Mutating a minibinder against a nitroreductase family deazaflavin-dependent oxidoreductase

The target is a nitroreductase family deazaflavin-dependent oxidoreductase.

Target sequence: MNEYKDFNKQLIAEFRANGGKITSGQFAGAPLILLTTVGAKSGQPHTSPVAYIPDGDRILIVASKAGAPTHPDWYHNLVANPRVTVELGSERFEAQATVPQGEERDRLFNHIVSQMSGFGEYQKNTTRIIPVVVLERIK

Starting binder sequence: DDDGDDGEEEEELRHLQDIMLSFMNERMMRRQLRKLLRKARNGKASRVEIFMIRALRKILRIARRRRRQ

Here is the predicted structure of the unmutated complex.
């Protein structure tokens, strides 16, 4: 029984079928990209739908994992190999992932919380510094 | 898929929480939960929809605790 794996497969399929828009069903209106990272151990591609915020030409994502004490697997993967693939809307492109530190991370995290206020509680629930990841297209 | 792999399920539940919280406020989540619970009571909820009920209840339980503090 793989009910939780079905969730990701369904969301990826809807994203791709609808030009990157989730227009019906329970996730209608979700602001998503598909992020493909290279597995840090396996070397194989792994694709995850991830909520994002545009920041000019940059894309911001947050390794929140609902405030868990450990980072999500996709974060570990992009630290090991920061050249990732992004699907956004109907586009597919490669991007360079960077992980700002210190004051820059704090400014970006606060910006994300201003747009997605529910994320504000996550940092309070863990001692882990929840990373912000900046994705920039490789032209 | 394996016996005792609760870690993978929990990670996926947390992933779903992040996605829902990215675009839904508390009122929207309550409305959605009510709809899904009706489907589940009628035997019509999919496996994904059952998983979504779990995520919504977890988020809404946390929101209630915040208001009491």
């Amino acid at each position: 029984m793989n009910e939780y794996k079905d969730f990701n497969k369904q969301l990826i399929a809807e994203f791709r079928a609808n030009g990157g828009k989730i227009t019906s069903g329970q996730f209608a209106g979700a602001p998503l990209i598909l992020l493909t990272t290279v597995g840090a151990k396996s070397g194989q591609p792994h694709t995850s739908p991830v909520a994002y915020i545009p920041d000019g030409d940059r894309i911001l994502i947050v390794a929140s994992k609902a405030g868990a004490p450990t980072h999500p697997d996709w974060y570990h993967n992009l630290v090991a190999n920061p050249r990732v693939t992004v699907e956004l809307g109907s586009e597919r492109f490669e991007a360079q992932a960077t992980v700002p530190q210190g004051e820059e991370r704090d400014r970006l995290f606060n910006h994300i919380v201003s747009q997605m206020s529910g994320f504000g509680e996550y940092q309070k629930n863990t001692t882990r510094i929840i990373p912000v990841v900046v994705l920039e297209r490789i032209k | 898929d394996d016996d005792g792999d609760d870690g993978e399920e929990e990670e996926e539940l947390r992933h779903l929480q992040d996605i829902m919280l990215s675009f839904m406020n508390e009122r929207m989540m309550r409305r959605q939960l009510r709809k899904l619970l009706r489907k589940a009571r009628n035997g019509k909820a999919s496996r994904v929809e059952i998983f979504m009920i779990r995520a919504l209840r977890k988020i809404l339980r946390i929101a209630r605790r915040r208001r009491r503090q």

Every structure and every verdict on binding here comes from prediction rather than measurement.

1. Phe51Trp + Arg66Tyr is predicted to be neutral, so the starting binder remains the parent sequence, the best design so far. In binder helix 3, Trp51 only grazes target Tyr4, against which the phenylalanine packed. Tyr66 still lies against target Glu121 but cannot form the arginine's salt bridge, which suggests that this charge pair is dispensable.

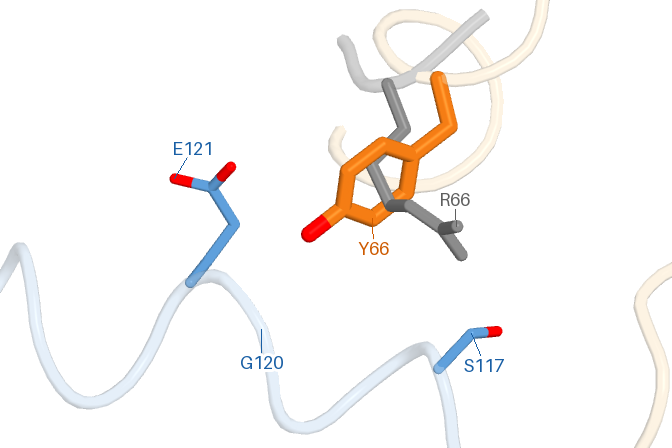
Arg66Tyr near target Ser117, Gly120 and Glu121, with the old binder overlaid on the new pose, the old side chain gray, the new one orange and target residues blue. The close-ups each come from a single predicted structure, whose polar contacts are dashed; the text goes by what most predictions agree on, which may be fewer bonds.

2. Glu11Asp + Leu21Thr gives a far better predicted binder and becomes the parent sequence. In helix 1, Asp11 keeps both the salt bridge to target Lys65 and the proximity to like-charged target Asp73. Thr21 preserves the leucine's packing against target Gly118, Phe119 and Tyr122 while adding a hydrogen bond to that tyrosine. The new bond is a plausible source of the gain, although the two mutations cannot be credited separately.

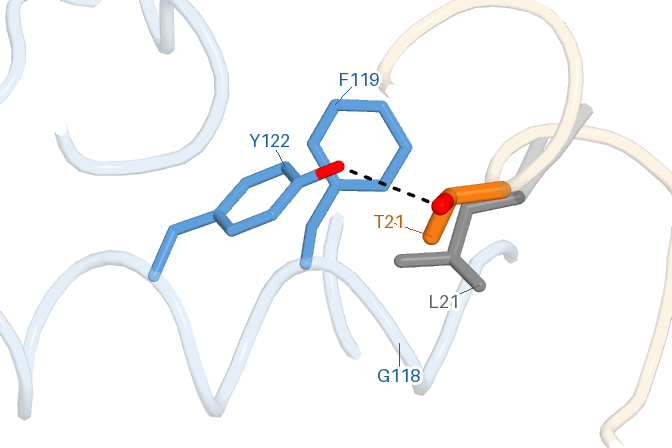
Leu21Thr beside target Gly118, Phe119 and Tyr122.

3. Asp18Trp + Thr21His is predicted to be strongly deleterious, and the mutant cannot be placed reliably on the target. In the parent sequence, Asp18 hydrogen-bonds to a target loop, through Ser64 and the backbone of Lys65 and Ala66. A bulky indole is unlikely to replace a carboxylate there, but the threonine's bond to target Tyr122 goes too, so either mutation could be responsible.

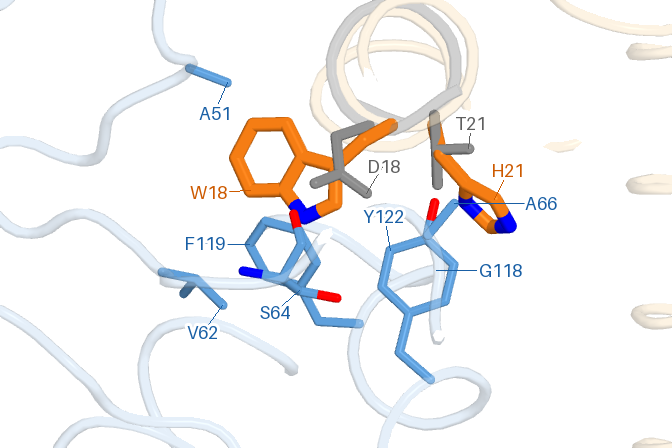
Asp18Trp + Thr21His with target Ser64, Ala66, Phe119 and Tyr122.

4. With Ser22Ala + Phe51His, the design is a much poorer predicted binder, again without a dependable pose. Ser22 normally nestles against target Pro31, Met116 and Phe119, while Phe51 covers target Glu3, Tyr4 and Phe7. Losing the serine hydroxyl or putting a more polar ring beside the target's aromatics might each matter.

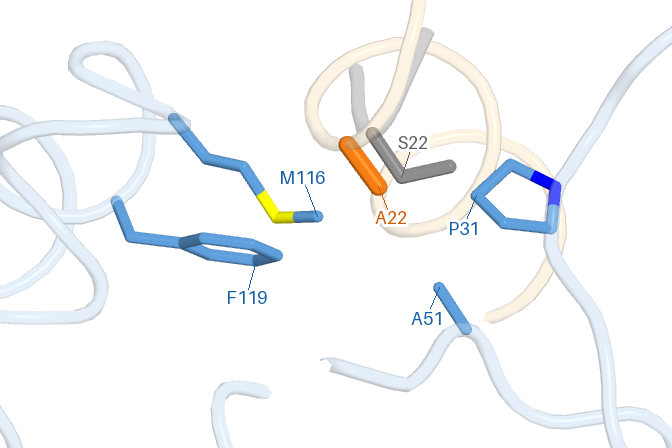
Ser22Ala among target Pro31, Ala51, Met116 and Phe119.

5. Ala40Lys + Phe51Val is predicted to be neutral and is not carried forward. Position 40, in helix 2, makes no lasting target contact as either residue. Val51 keeps target Glu3 and Tyr4 but loses Phe7, while binder Leu13 and Arg54 pick up contacts with that tyrosine. An aromatic ring therefore seems optional at position 51.

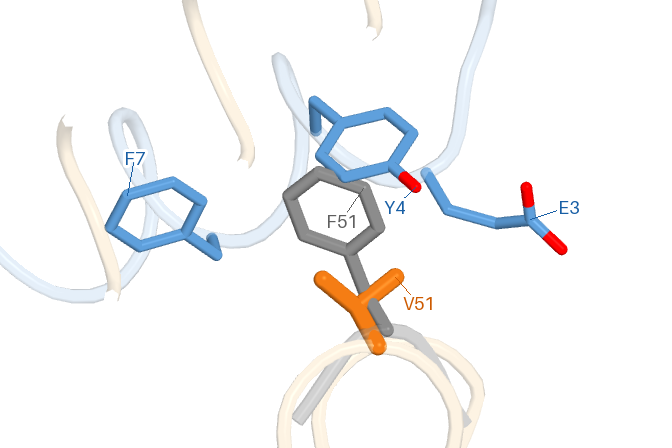
Phe51Val beside target Glu3, Tyr4 and Phe7.

6. Glu9Arg makes a far poorer predicted binder. Both side chains rest against target Tyr4, so the local contact does not explain the drop. The charge reversal may disturb how the binder sits, since its His15 and Val48 lose packing against target Phe7 and Asp6, respectively.

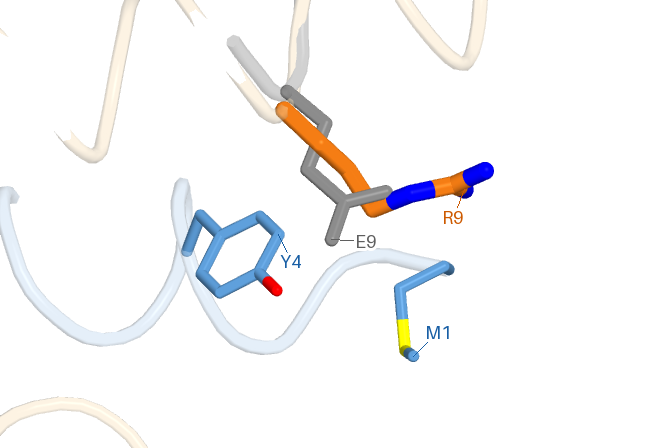
Glu9Arg with target Met1 and Tyr4.

7. His15Trp is predicted to be highly deleterious. The histidine, in helix 1, packs against target Phe7 and hydrogen-bonds to the backbone of target Pro49. Tryptophan touches both, along with target Leu11, but loses the bond, and binder Asp11 no longer packs against target Lys65. Extra hydrophobic surface apparently cannot make up for a well-placed polar contact.

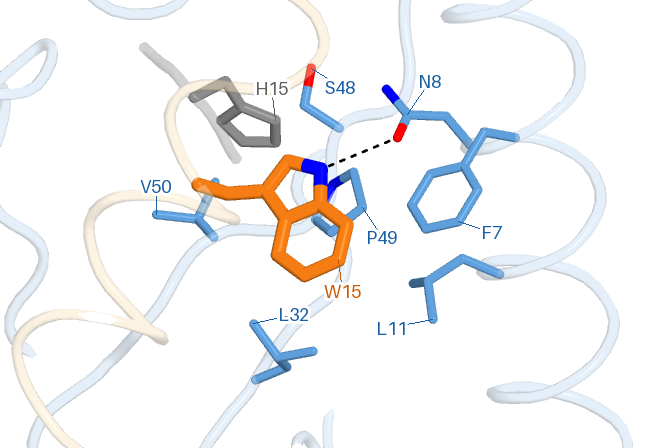
His15Trp among target Phe7, Asn8, Leu11 and Pro49.

8. The Ile19Phe + Phe23Asn mutant is a much poorer predicted binder, and its placement is too uncertain to read new contacts. In the parent sequence, Ile19 meets target Phe7, Phe27 and Leu32, and Phe23 lies along the target loop from Phe27 to Ala30. Enlarging one side chain while making the other polar probably spoils the fit to this hydrophobic patch.

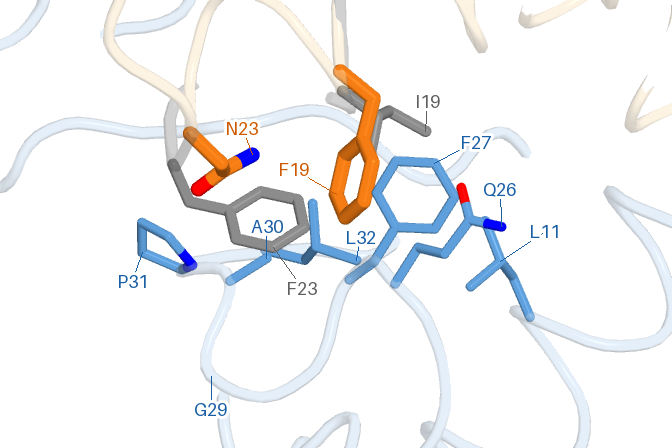
Ile19Phe + Phe23Asn near target Leu11, Phe27, Ala30 and Leu32.

9. Gln17His + Leu36Phe is predicted to be severely deleterious. His17 retains the contact with target Ala66 and adds hydrogen bonds to target Tyr122, while Phe36 packs against target Gln26, which the leucine hardly reached. Binder Gln32 loses its hydrogen bond to that glutamine, and binder His15 and Ser22 lose some packing. This mixture of gains and losses does not readily explain so large a drop.

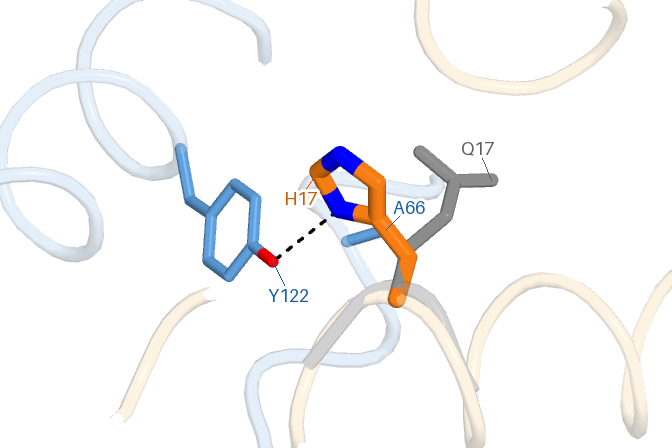
Gln17His with target Ala66 and Tyr122.

10. Ile19Tyr + Val48Arg yields a poorer predicted binder. Tyr19 gives up target Phe7 and Leu32 and hydrogen-bonds to target Asn8 and the Pro49 backbone. Binder His15 loses its own bond to that backbone, so the two may compete. Meanwhile Arg48 keeps target Phe7 but lacks the valine's contacts with target Asp6 and Phe27, another possible cost.

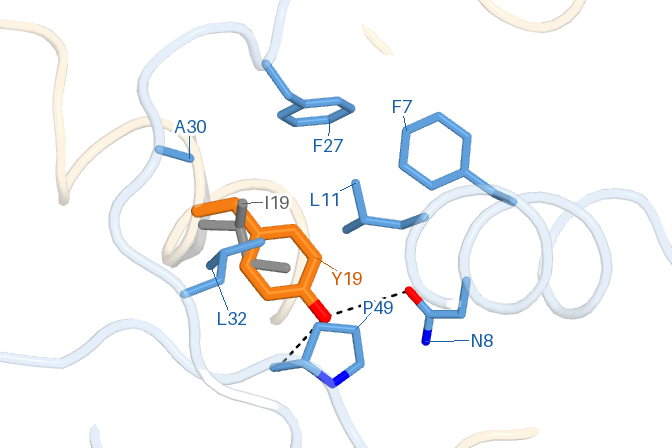
Ile19Tyr among target Asn8, Leu11, Phe27 and Pro49.

11. Leu16Ile + Phe51Asn is predicted to be deleterious. Ile16 meets target Phe7 and Phe27 as the leucine does, whereas Asn51 abandons the phenylalanine's packing and just brushes target Tyr4. Because the Trp51 mutant tolerates a similarly faint contact, lost packing may not be the whole story; the polarity of Asn51 or the branching of Ile16 could contribute.

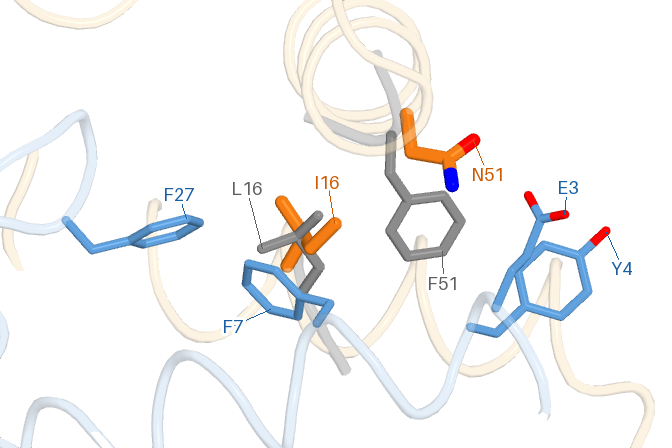
Leu16Ile + Phe51Asn with target Glu3, Tyr4, Phe7 and Phe27.

12. Glu12Ile + Ser22Trp produces a far poorer predicted binder. Ile12 cannot make the glutamate's hydrogen bond to target Asn8. Trp22 reaches beyond the serine's neighbours to target residues including Tyr52, Val62 and Ile112, and the binder shifts, with its Asp11, His15 and Phe23 all losing contacts. Accommodating the indole may come at the expense of the rest of helix 1.

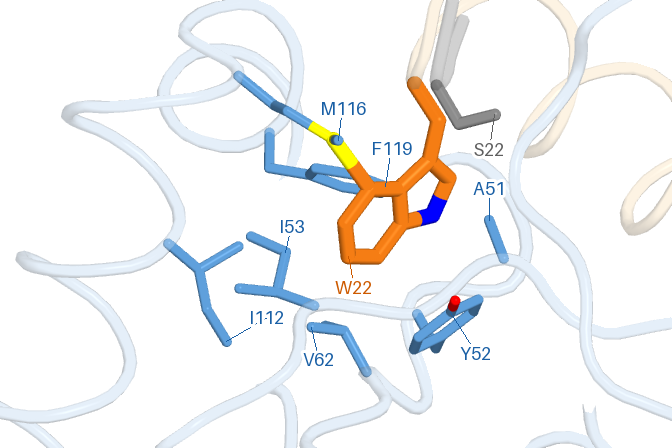
Ser22Trp among target Tyr52, Val62, Ile112, Met116 and Phe119.

13. Arg14Leu is predicted to be deleterious. The arginine stretches along target Lys65, Ala66 and Ala68, but the shorter leucine misses the last of these. This target loop seems to prefer a long side chain with a polar tip.

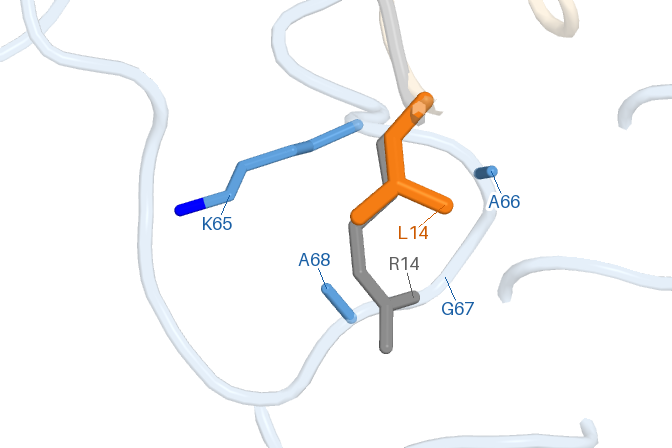
Arg14Leu beside target Lys65, Ala66, Gly67 and Ala68.

14. The Gly4Glu + Gln17Met mutant is a better predicted binder and takes over as the parent sequence. Position 4 lies in a binder loop and has no persistent target contact before or after. Met17 packs against target Ala66 as the glutamine did. A nonpolar side chain may suit that methyl group better, but the contacts do not reveal which mutation helps.

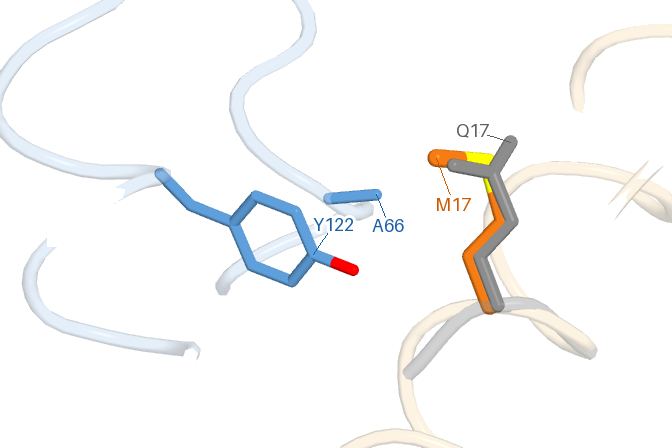
Gln17Met with target Ala66 and Tyr122.

15. His15Phe + Thr21Val is predicted to be deleterious. Phe15 moves from target Phe7 to Trp74, forfeiting the histidine's hydrogen bonds to target Asn8 and the Pro49 backbone. Val21 has nearly the shape of threonine and keeps its packing, but has no hydroxyl for target Tyr122. The result suggests that these polar contacts matter, without separating their contributions.

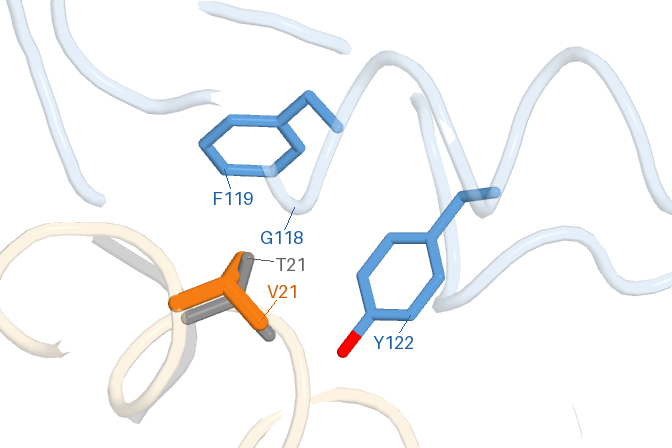
Thr21Val beside target Gly118, Phe119 and Tyr122.

16. Asp11Tyr + Phe51Ile leaves the design a poorer predicted binder. Tyr11 packs against target Lys65, Pro72 and Asp73 but sacrifices the salt bridge to the lysine. Ile51 loses target Phe7, as valine did in a neutral mutant, so the missing salt bridge is the likelier cause.

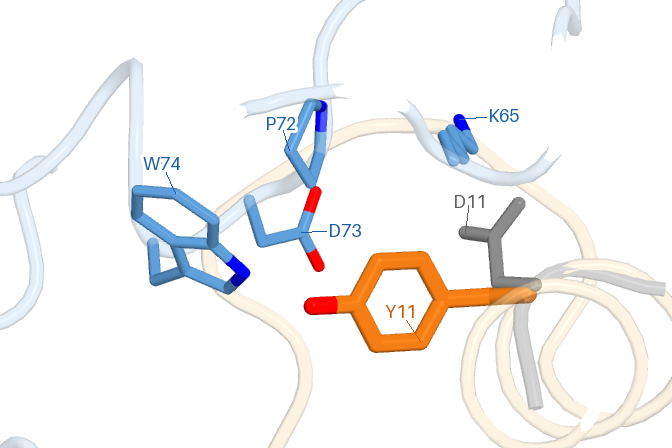
Asp11Tyr among target Lys65, Pro72, Asp73 and Trp74.

17. Arg66Ala is predicted to be beneficial and is kept. Near the end of helix 3, alanine still packs against target Glu121 and Lys124, and binder Ile62 gains a contact with target Asn125. The arginine makes no salt bridge in this parent sequence, so removing it may relieve crowding or repulsion near the lysine at little cost. The earlier neutral Tyr66 mutant also lacked the charge, but kept a bulky side chain and carried a second mutation.

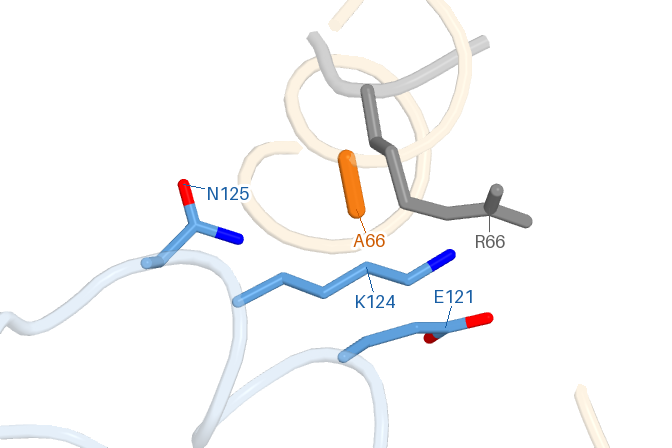
Arg66Ala with target Glu121, Lys124 and Asn125.

The best design overall carries Gly4Glu + Glu11Asp + Gln17Met + Leu21Thr + Arg66Ala and is a far better predicted binder than the starting sequence, with a confidently modelled interface.

Final binder sequence: DDDEDDGEEEDELRHLMDIMTSFMNERMMRRQLRKLLRKARNGKASRVEIFMIRALRKILRIARRARRQ

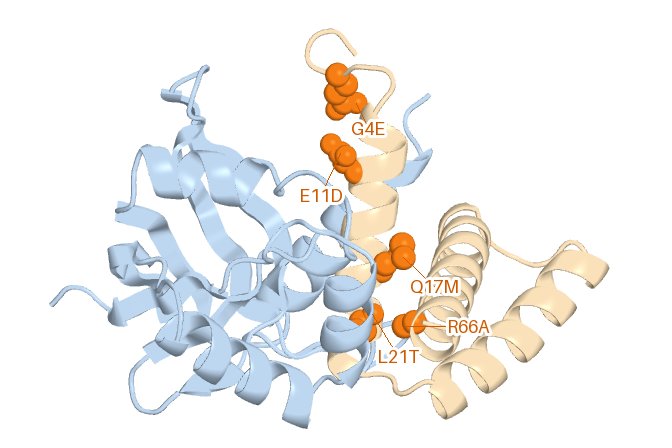
The whole final complex, with the target pale blue, the binder pale orange and side chains that differ from the start as orange spheres.

The predictions favor a binder whose first helix carries most of the interface, with polar groups at specific sites. Asp11 pairs with target Lys65, while the long Arg14 and the compact Asp18 hydrogen-bond to the backbone of the same target loop. His15 bridges target Asn8 and Pro49, and Thr21 offers a hydroxyl to target Tyr122. Alongside them, hydrophobic Leu16, Ile19 and Phe23 gather around target Phe27, Met17 covers target Ala66, and the small Ser22 fits against target Pro31 and Met116.

Helix 3 adds nonpolar support, with Val48 and Phe51 on target Phe7 and Met52 on target Phe27. Position 51 appears to accept hydrophobic side chains of different sizes, and alanine is favored over arginine at position 66. The predictions argue against arginine at binder position 9, leucine at 14 and tryptophan at 15. Less directly, through paired mutations, they also disfavor large aromatics at 11, 18, 19 and 22 and polar residues at 23, 48 and 51. Preserving the helix 1 hydrogen bonds and the salt bridge to target Lys65 is expected to serve better than adding bulk to reach more of the target.